# Designing a nanobody against a bacterial four helix bundle protein

Target sequence: MHPDDPVSPREAVRSYRDLNLWKEAKILAIEVLRIADGPTLSRRRALCDQISRSAISVPSNIAEGDERCSNRDSIRFLYIARGSAAELATQLEIAHDIGALTPTEYQSTHRRLYSVNQLLGGTIRMRQERLRQEERHP

Starting nanobody, numbered sequentially along the chain: QVQLVESGGGLVQAGGSLRLSCAASGSTSRFKFAGWYRQAPGKQRELVAAIFGSRFPSYADSVKGRFTLSRDNAKNTVYLQMNSLKPEDTAVYYCNVLLEGLYWGQGTQVTVSS

Structure prediction before any mutation:
């Protein structure tokens, strides 16, 4: 099997997942940033700033990983994105628990964050497998 | 330490153009994110344009087709070209960038007279 075969069914599915990952993470980030500028959450300055930072970091680090030439570097940035997604999940839950999010805002961001996490996990696994294959073929 | 320098604001007549600049110094990292926000007196801050990594920029509906976000990675600078300006675009404009951390500019006033 030639390592530079352009497309396989498995690679095509994972490539589609990578495109969806970034698009979903961007949509989530913009949704969260609009909520952060809203009348309730914006009055919670420290939490609002942390939520905004976490939300921006997810798609930003996904995009950075996509620009890397190696699977090892890409995986590093995907792990940073996963950490930011976990921070965001906690921060949104706190915001909801203190009444700084409406139930609709929390449900919408929670649902989208779940989708981002699923896609992120799949992308990390795919790149880890590629990296293991590269290390077996020196 | 990172410093952001915003420039290019000012007074302009409706229909005119301005180009905002936001230059980062004190960092060797390139922008992972760059965005422009604006806030008019008595209004909520709003994100008007953003770019995540090297992806296509996103724009608020109110500025789509009139504003263009671009960047120069060699100069660690992001630009907002604002065309067909309207009095409703009057606001303080802030750049917001992600390098190793998230940084805000001090703001630049844009005033569009009719």
């Amino acid at each position: 099997m030639h390592p530079d075969d352009p497309v396989s069914p498995r690679e095509a599915v994972r490539s589609y997942r990578d495109l969806n990952l970034w698009k979903e993470a961007k949509i989530l980030a913009i949704e969260v940033l609009r909520i952060a500028d809203g009348p309730t959450l914006s009055r919670r300055r420290a939490l609002c700033d942390q939520i905004s930072r976490s939300a921006i970091s997810v798609p930003s680090n996904i995009a950075e990983g996509d620009e890397r030439c190696s699977n090892r570097d890409s995986i590093r940035f995907l792990y940073i994105a996963r950490g930011s997604a976990a921070e965001l999940a906690t921060q949104l839950e706190i915001a909801h628990d203190i009444g700084a999010l409406t139930p609709t805002e929390y449900q919408s961001t929670h649902r989208r964050l779940y989708s981002v996490n699923q896609l992120l996990g799949g992308t990390i696994r795919m790149r880890q497998e590629r990296l293991r294959q590269e290390e077996r073929h020196p | 330490q990172v410093q952001l320098v915003e420039s290019g604001g000012g007074l302009v007549q409706a229909g005119g153009s301005l180009r905002l600049s936001c230059a980062a110094s004190g960092s060797t990292s390139r922008f992972k994110f760059a965005g422009w926000y604006r806030q008019a007196p008595g209004k909520q801050r709003e994100l008007v344009a953003a770019i995540f990594g090297s992806r296509f920029p996103s724009y608020a509906d109110s500025v789509k087709g009139r504003f263009t976000l671009s960047r120069d990675n060699a100069k660690n600078t992001v630009y907002l070209q604002m065309n067909s300006l309207k009095p409703e675009d009057t606001a303080v404009y802030y750049c917001n960038v992600l390098l190793e951390g998230l940084y805000w500019g001090q703001g630049t006033q844009v005033t569009v007279s009719s």

Every structure and binding effect described here is predicted by computation rather than measured.

## 1. K32S, F52Y, G53S and R55I

Problem: The binder's Lys32 hydrogen-bonds to target Ser60 and Asn61. In its CDR2 loop, Phe52 rests against target Lys26, Ala29, Ile56 and Pro59, Gly53 grazes Ala63 and Glu67, and Arg55 meets Trp22 and pairs with Asp66. What happens when all four change?

Solution: Predicted affinity is far lower, and the starting design remains the baseline. The mutant has no reliable placement, and no single swap can be blamed.

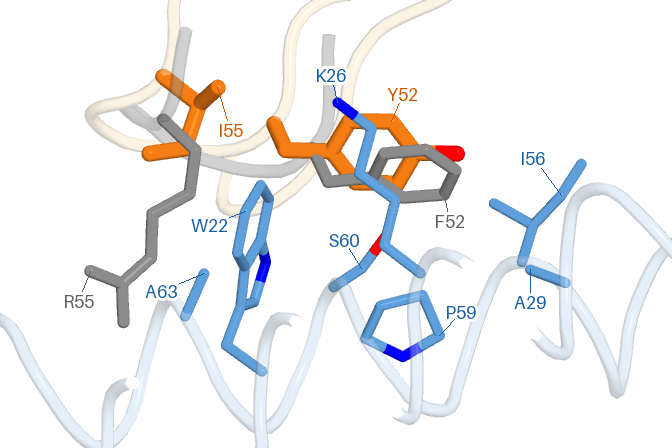
F52Y and R55I near target Trp22, Lys26 and Pro59, with old side chains gray, new ones orange and target residues blue. In every panel, a dashed line is a polar contact in that particular model; some don't hold up in repeat predictions, and the text doesn't count them.

## 2. S54P

Problem: Ser54 in CDR2 hydrogen-bonds to target Glu67 through its backbone and side chain. How does proline, which cannot donate such bonds, compare?

Solution: The modelled interface improves, making this the baseline. Pro54 lies against target Ala63 and Glu67. Binder Phe52 reaches Ile30, while binder Arg55 leaves Trp22 and Asp66 to pair with Glu67. Proline may stiffen the loop in a useful shape.

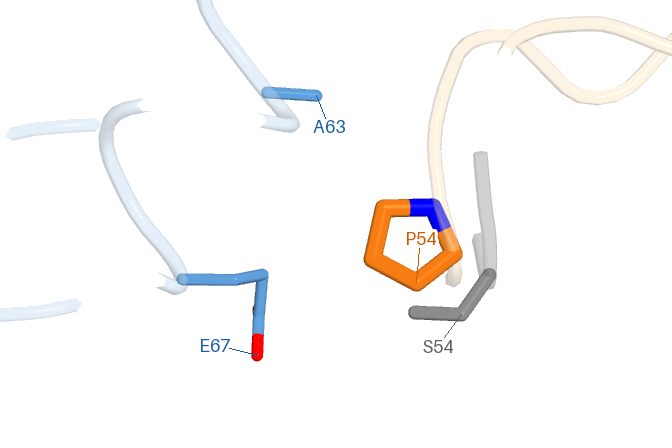
S54P beside target Ala63 and Glu67.

## 3. K32S

Problem: Lys32 in CDR1 hydrogen-bonds to target Asn61. What does serine do here on its own?

Solution: Computed binding goes down, so lysine stays. Ser32 makes a backbone hydrogen bond to target Ser60, but is probably too short to reach Asn61.

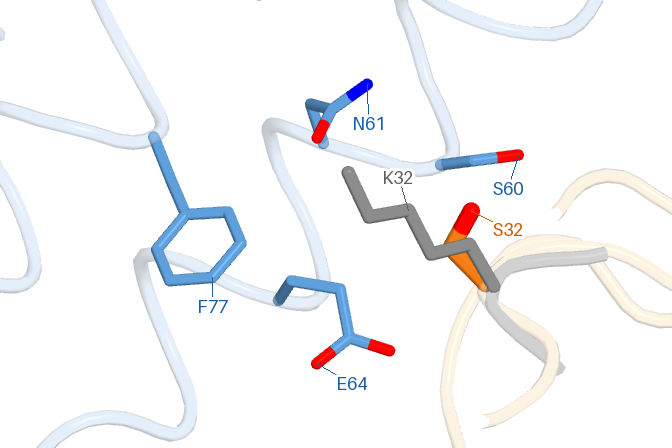
K32S with target Ser60, Asn61 and Glu64.

## 4. F56H

Problem: The binder's Phe56 leans on target Trp22. How does a smaller, more polar ring fare?

Solution: The predicted effect is negative, and the baseline stands. His56 finds no lasting partner. Binder Arg55 returns from target Glu67 to Trp22 and Asp66, and binder Phe52 loses Ile30. In this loop arrangement, phenylalanine seems the better match for tryptophan's greasy surface.

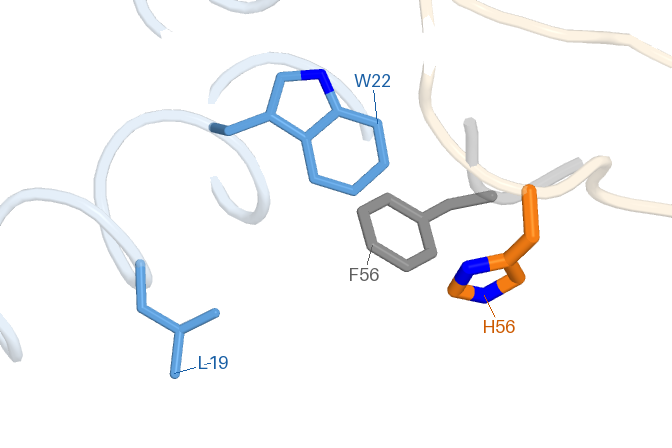
F56H near target Leu19 and Trp22.

## 5. R55Y

Problem: The binder's Arg55 forms a salt bridge with target Glu67. What follows from trading its charge for an aromatic ring?

Solution: The modelled interface deteriorates, and arginine is kept. Tyr55 touches target Trp22 and Ala63 and hydrogen-bonds to Asp66, but binder Phe52 slips off Ala29, Ile30 and Ile56. The new contacts apparently cannot repay the lost charge pair and packing.

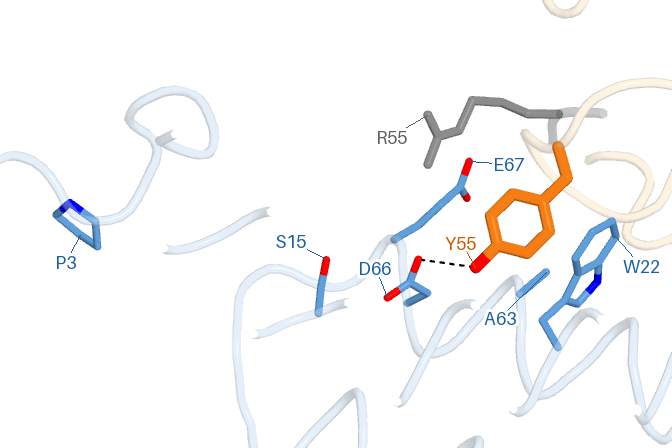
R55Y with target Trp22, Ala63, Asp66 and Glu67.

## 6. F52S

Problem: The binder's Phe52 sits among target Trp22, Lys26, Ala29, Ile30, Ile56 and Pro59, with a backbone hydrogen bond to Trp22. What if it becomes serine?

Solution: Computed binding drops sharply, and the swap is discarded. No dependable complex emerges. Serine probably leaves a largely hydrophobic patch unfilled, suggesting that the ring is an anchor.

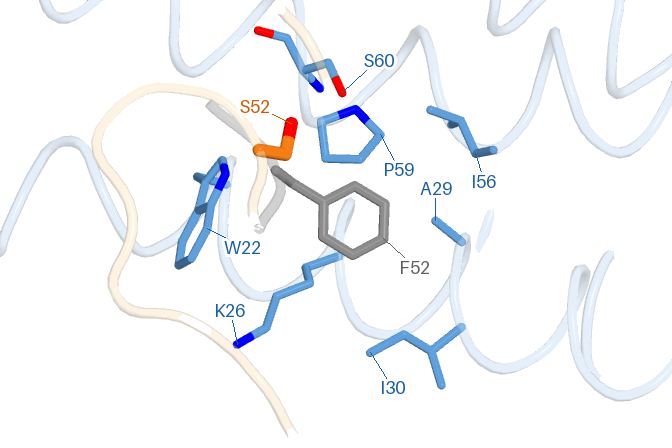
F52S laid onto the baseline pose, near target Trp22, Lys26, Ile56 and Pro59.

## 7. G101D

Problem: Gly101 in CDR3 only brushes target Arg53. Does an opposite charge here make a difference?

Solution: Predicted affinity is about the same, so glycine stays. Asp101 does form a salt bridge with that arginine. The cost of pulling both charges away from water may cancel the gain.

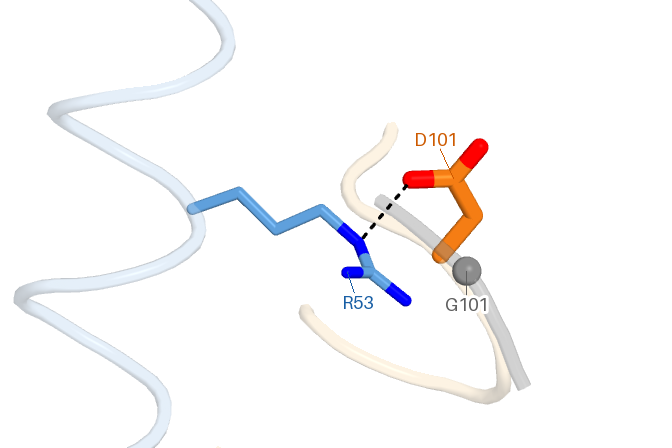
G101D beside target Arg53.

## 8. L102F

Problem: Leu102 in CDR3 lies against target Arg53 and Ile56. What does a larger hydrophobic side chain do?

Solution: The predicted effect is neutral, and the baseline holds. Phe102 keeps the same partners. Binder Lys32 gains contact with target Glu64, but binder Pro54 loses Ala63, Leu98 loses Ile56, and Glu100 loses its backbone bond to Arg53. The extra bulk seems merely to redistribute contacts.

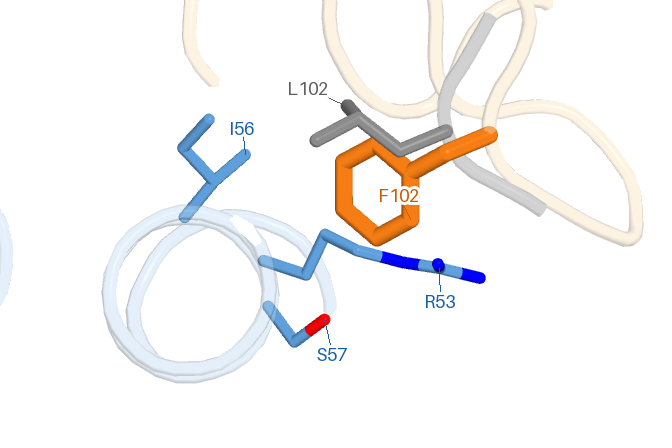
L102F with target Arg53, Ile56 and Ser57.

## 9. F33V, F52W, P54Y and S58Q

Problem: In the binder, Phe33 touches target Ile56, Phe52 fills the patch around Pro59, Pro54 meets Ala63 and Glu67, and Ser58 hydrogen-bonds to Lys26. What comes of shrinking the first and enlarging the others?

Solution: The predicted effect is strongly negative, and nothing is kept. The mutant cannot be placed with confidence. Crowding in CDR2 is plausible, but the swaps cannot be separated.

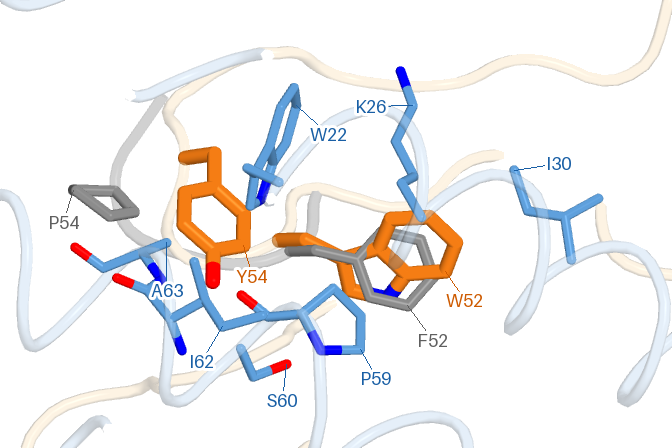
F52W and P54Y laid onto the baseline pose, near target Trp22, Pro59 and Ala63.

## 10. F33D

Problem: Phe33 in CDR1 rests on target Ile56. How does aspartate fare there?

Solution: Predicted affinity is much lower, so the baseline is unchanged. No credible binding arrangement appears. A short, charged group probably makes a poor cover for isoleucine, which offers no polar partner.

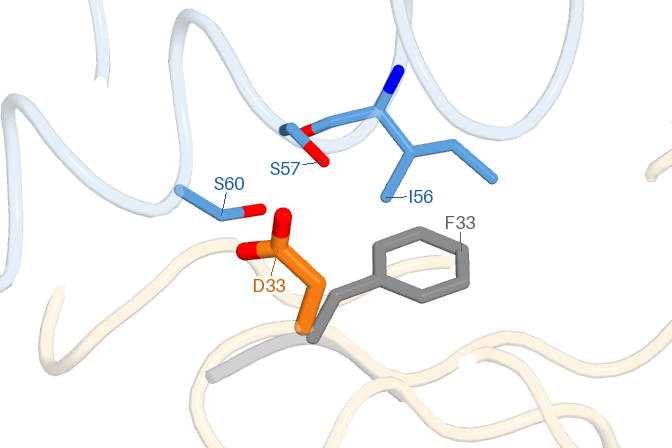
F33D laid onto the baseline pose, near target Ile56, Ser57 and Ser60.

## 11. F33L, P54H, F56Y and L102D

Problem: The binder's Phe33 and Leu102 share target Ile56, with Leu102 also touching Arg53. Binder Pro54 meets Ala63 and Glu67, and binder Phe56 meets Trp22. What does replacing all four do?

Solution: Computed binding goes down steeply, and the mutant is set aside. Its position on the target is uncertain. Another charge beside target Ile56 is suspect, though L102D is not isolated.

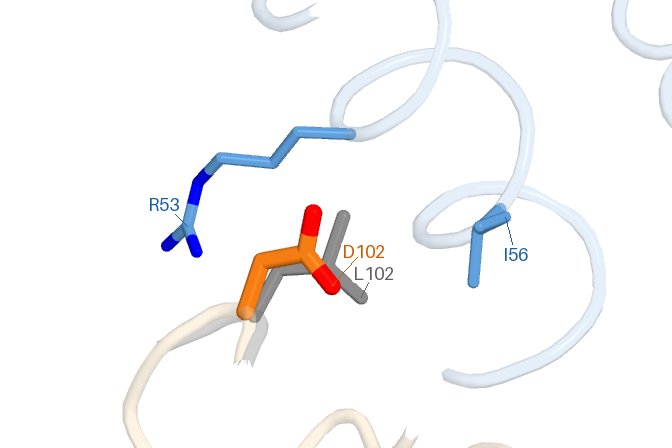
L102D laid onto the baseline pose, beside target Arg53 and Ile56.

## 12. F52I, F56R, S58N and L102V

Problem: The binder's Phe52 covers the patch around target Pro59, Phe56 touches Trp22, Ser58 bonds to Lys26, and Leu102 contacts Arg53 and Ile56. How do these replacements compare?

Solution: The modelled interface deteriorates severely, leaving the baseline in place. No trustworthy complex results. Removing both rings while shortening binder Leu102 may strip away too much packing.

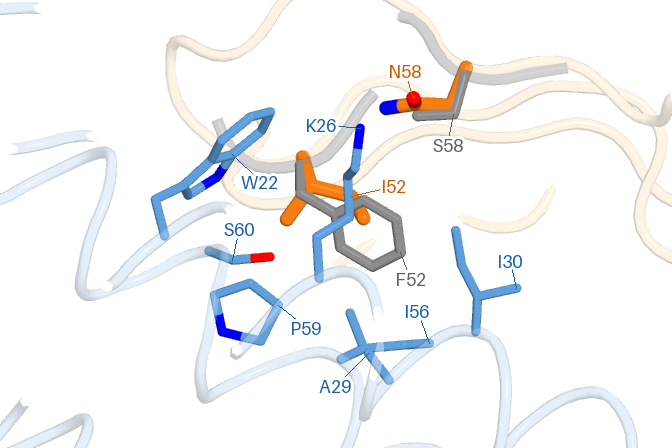
F52I and S58N laid onto the baseline pose, near target Trp22, Lys26 and Pro59.

## 13. G53D

Problem: The binder's Gly53 lightly touches target Ser60 and Ala63. What happens when it gains an acidic side chain?

Solution: The predicted effect is heavily negative, so glycine remains. Asp53 only skims target Ala63, and binder Arg55 loses its salt bridge to Glu67. The nearby target acids may repel aspartate, or the loop may need glycine's small size and flexibility.

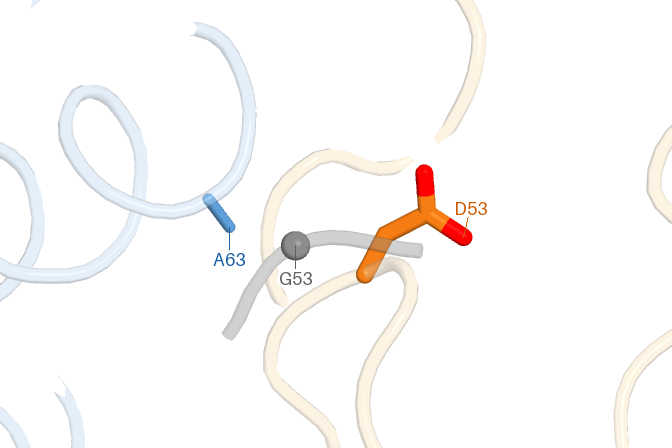
G53D beside target Ala63.

## 14. R55W

Problem: The binder's Arg55 still pairs with target Glu67. What does the largest aromatic side chain do instead?

Solution: Predicted affinity is lower, and the swap is dropped. Trp55 lies against target Arg14, Leu19 and Trp22, while binder Arg30 pairs with Glu67. As with tyrosine, a ring seems less suited than arginine to this acidic neighbourhood.

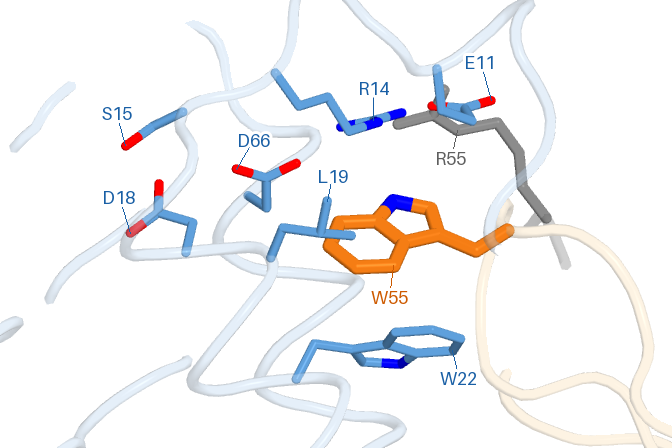
R55W with target Arg14, Leu19 and Trp22.

## 15. F33Y

Problem: The binder's Phe33 contacts target Ile56. What does adding a hydroxyl to its ring do?

Solution: Computed binding goes up, and this mutant becomes the baseline. Tyr33 keeps that contact. In CDR2, Pro54 and the Arg55 backbone now engage target Tyr16, and Phe56 moves from Trp22 to Ser15. Retaining the ring probably preserves the packing, but local contacts do not explain the gain.

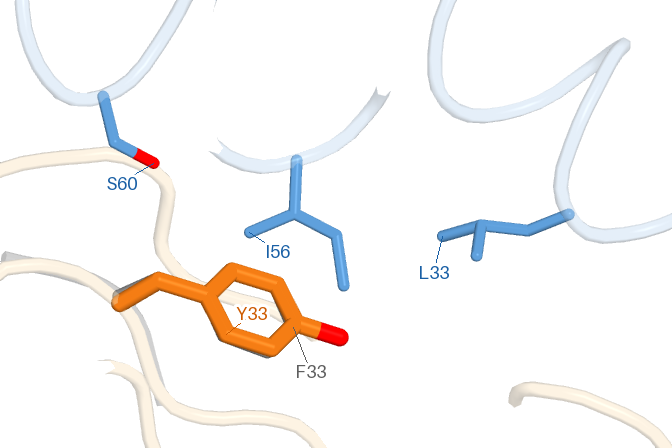
F33Y with target Leu33, Ile56 and Ser60.

## 16. Y33W, F52Y, P54F and N96I

Problem: The binder's Tyr33 rests on target Ile56, which Asn96 grazes. Binder Phe52 spans Lys26, Ala29, Ile30, Ile56 and Pro59, and binder Pro54 meets Tyr16, Ala63 and Glu67. What do these bulkier residues do together?

Solution: Predicted affinity falls a long way, and the baseline stands. The binder shifts, and its CDR2 leaves target Tyr16. Trp33 retains target Ile56 and Phe54 bonds to Glu67 through its backbone, but Ile96 finds no stable partner. Tyr52 touches target Trp22 while losing Ala29, Ile30 and Ile56. The combined bulk may unseat the anchor.

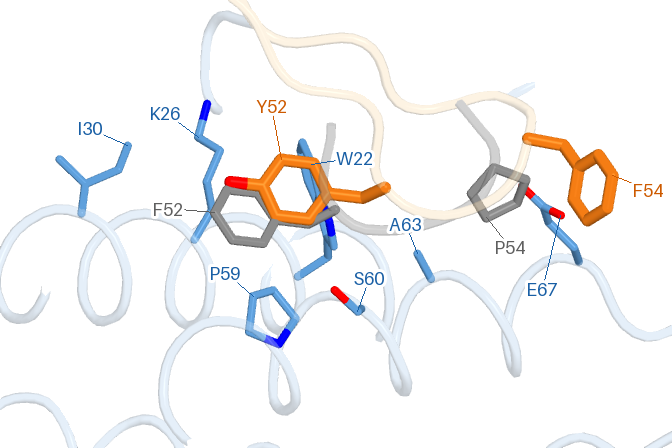
F52Y and P54F near target Trp22, Pro59 and Glu67.

## 17. K32S, P54S, F56H and P57L

Problem: The binder's Lys32 bonds to target Asn61, Pro54 meets Tyr16, Ala63 and Glu67, and Phe56 lies along Ser15, Tyr16 and Arg17. Binder Pro57 has no regular partner. What is the effect of changing them together?

Solution: The modelled interface improves, and all four swaps enter the baseline. The binder repositions. His56 nestles against target Trp22 and Ala63 and hydrogen-bonds to Asp66 and Glu67, while Ser54 bonds to Glu67 again. Ser32 and Leu57 make only glancing contact. Binder Phe52 trades Ala29 and Ile30 for packing against Trp22, and framework Tyr37 and Leu47 reach target Leu33 and Ile30, respectively.

K32S and F56H each lowered predicted affinity alone, so context matters. Removing both prolines may let histidine reach the acids, although no swap can take sole credit.

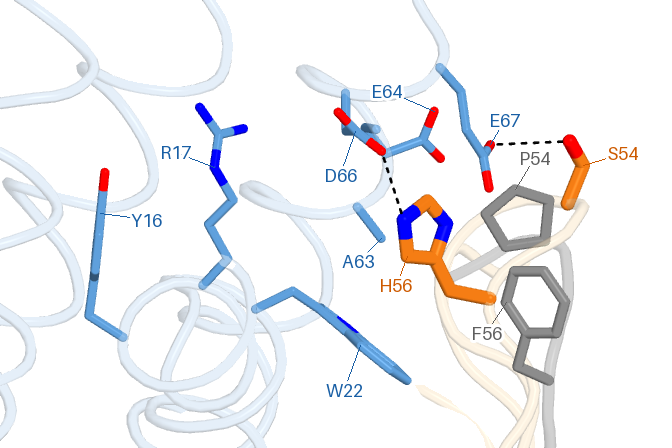
F56H and P54S with target Trp22, Ala63, Asp66 and Glu67.

## 18. R55P, S58A, L98F and E100D

Problem: The binder's Arg55 now lies against target Glu67 and bonds to it through the backbone, while Ser58 bonds to Lys26. In CDR3, Leu98 touches target Ile56 and Ser57, and Glu100 brushes Arg53. How does this set fare?

Solution: The predicted effect is sharply negative, and none is kept. The mutant has no convincing placement. Proline and alanine remove hydrogen-bond donors, which may contribute, but the cause is unresolved.

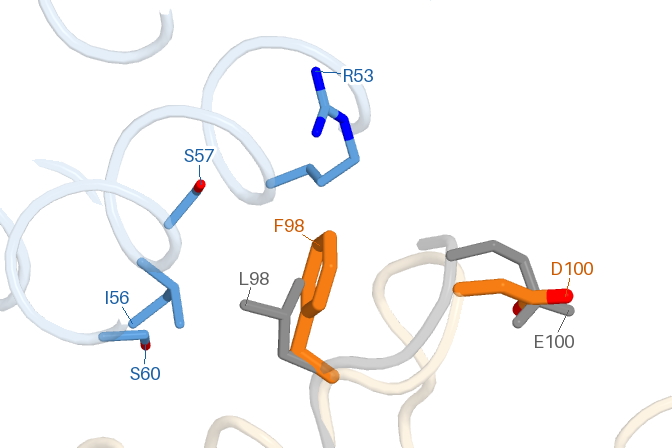
L98F and E100D laid onto the baseline pose, near target Arg53, Ile56 and Ser57.

## What this target wants from a binder

The best design is mutant 17, with far higher predicted affinity than the start and a confidently modelled interface. It carries K32S, F33Y, F56H and P57L, with position 54 back at serine.

Final sequence: QVQLVESGGGLVQAGGSLRLSCAASGSTSRFSYAGWYRQAPGKQRELVAAIFGSRHLSYADSVKGRFTLSRDNAKNTVYLQMNSLKPEDTAVYYCNVLLEGLYWGQGTQVTVSS

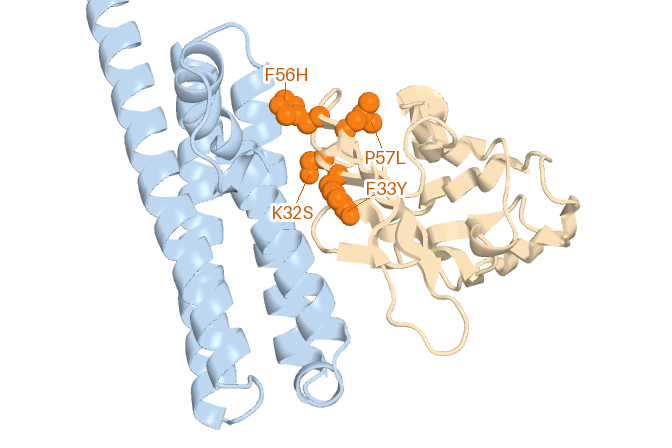
The final complex, with the target pale blue, the binder pale orange and side chains that differ from the start as orange spheres.

The predictions favor hydrophobic cover for the target's helices. Binder Phe52 sits against target Trp22, Lys26, Pro59 and Ser60, while Tyr33, Leu98 and Leu102 surround target Ile56. In the framework, Tyr37 and Leu47 cover target Leu33 and Ile30, and Arg45 pairs with Asp37.

At target Asp66 and Glu67, they favor hydrogen-bond donors, supplied by binder Ser54, the Arg55 backbone and His56. Histidine pays off here only in combination with other swaps. Binder Ser58 adds a bond to target Lys26.

The predictions argue against aspartate at binder positions 33 and 53, serine at 52, and tyrosine or tryptophan at 55. An added salt bridge at 101 or a larger side chain at 102 brings no clear computed gain.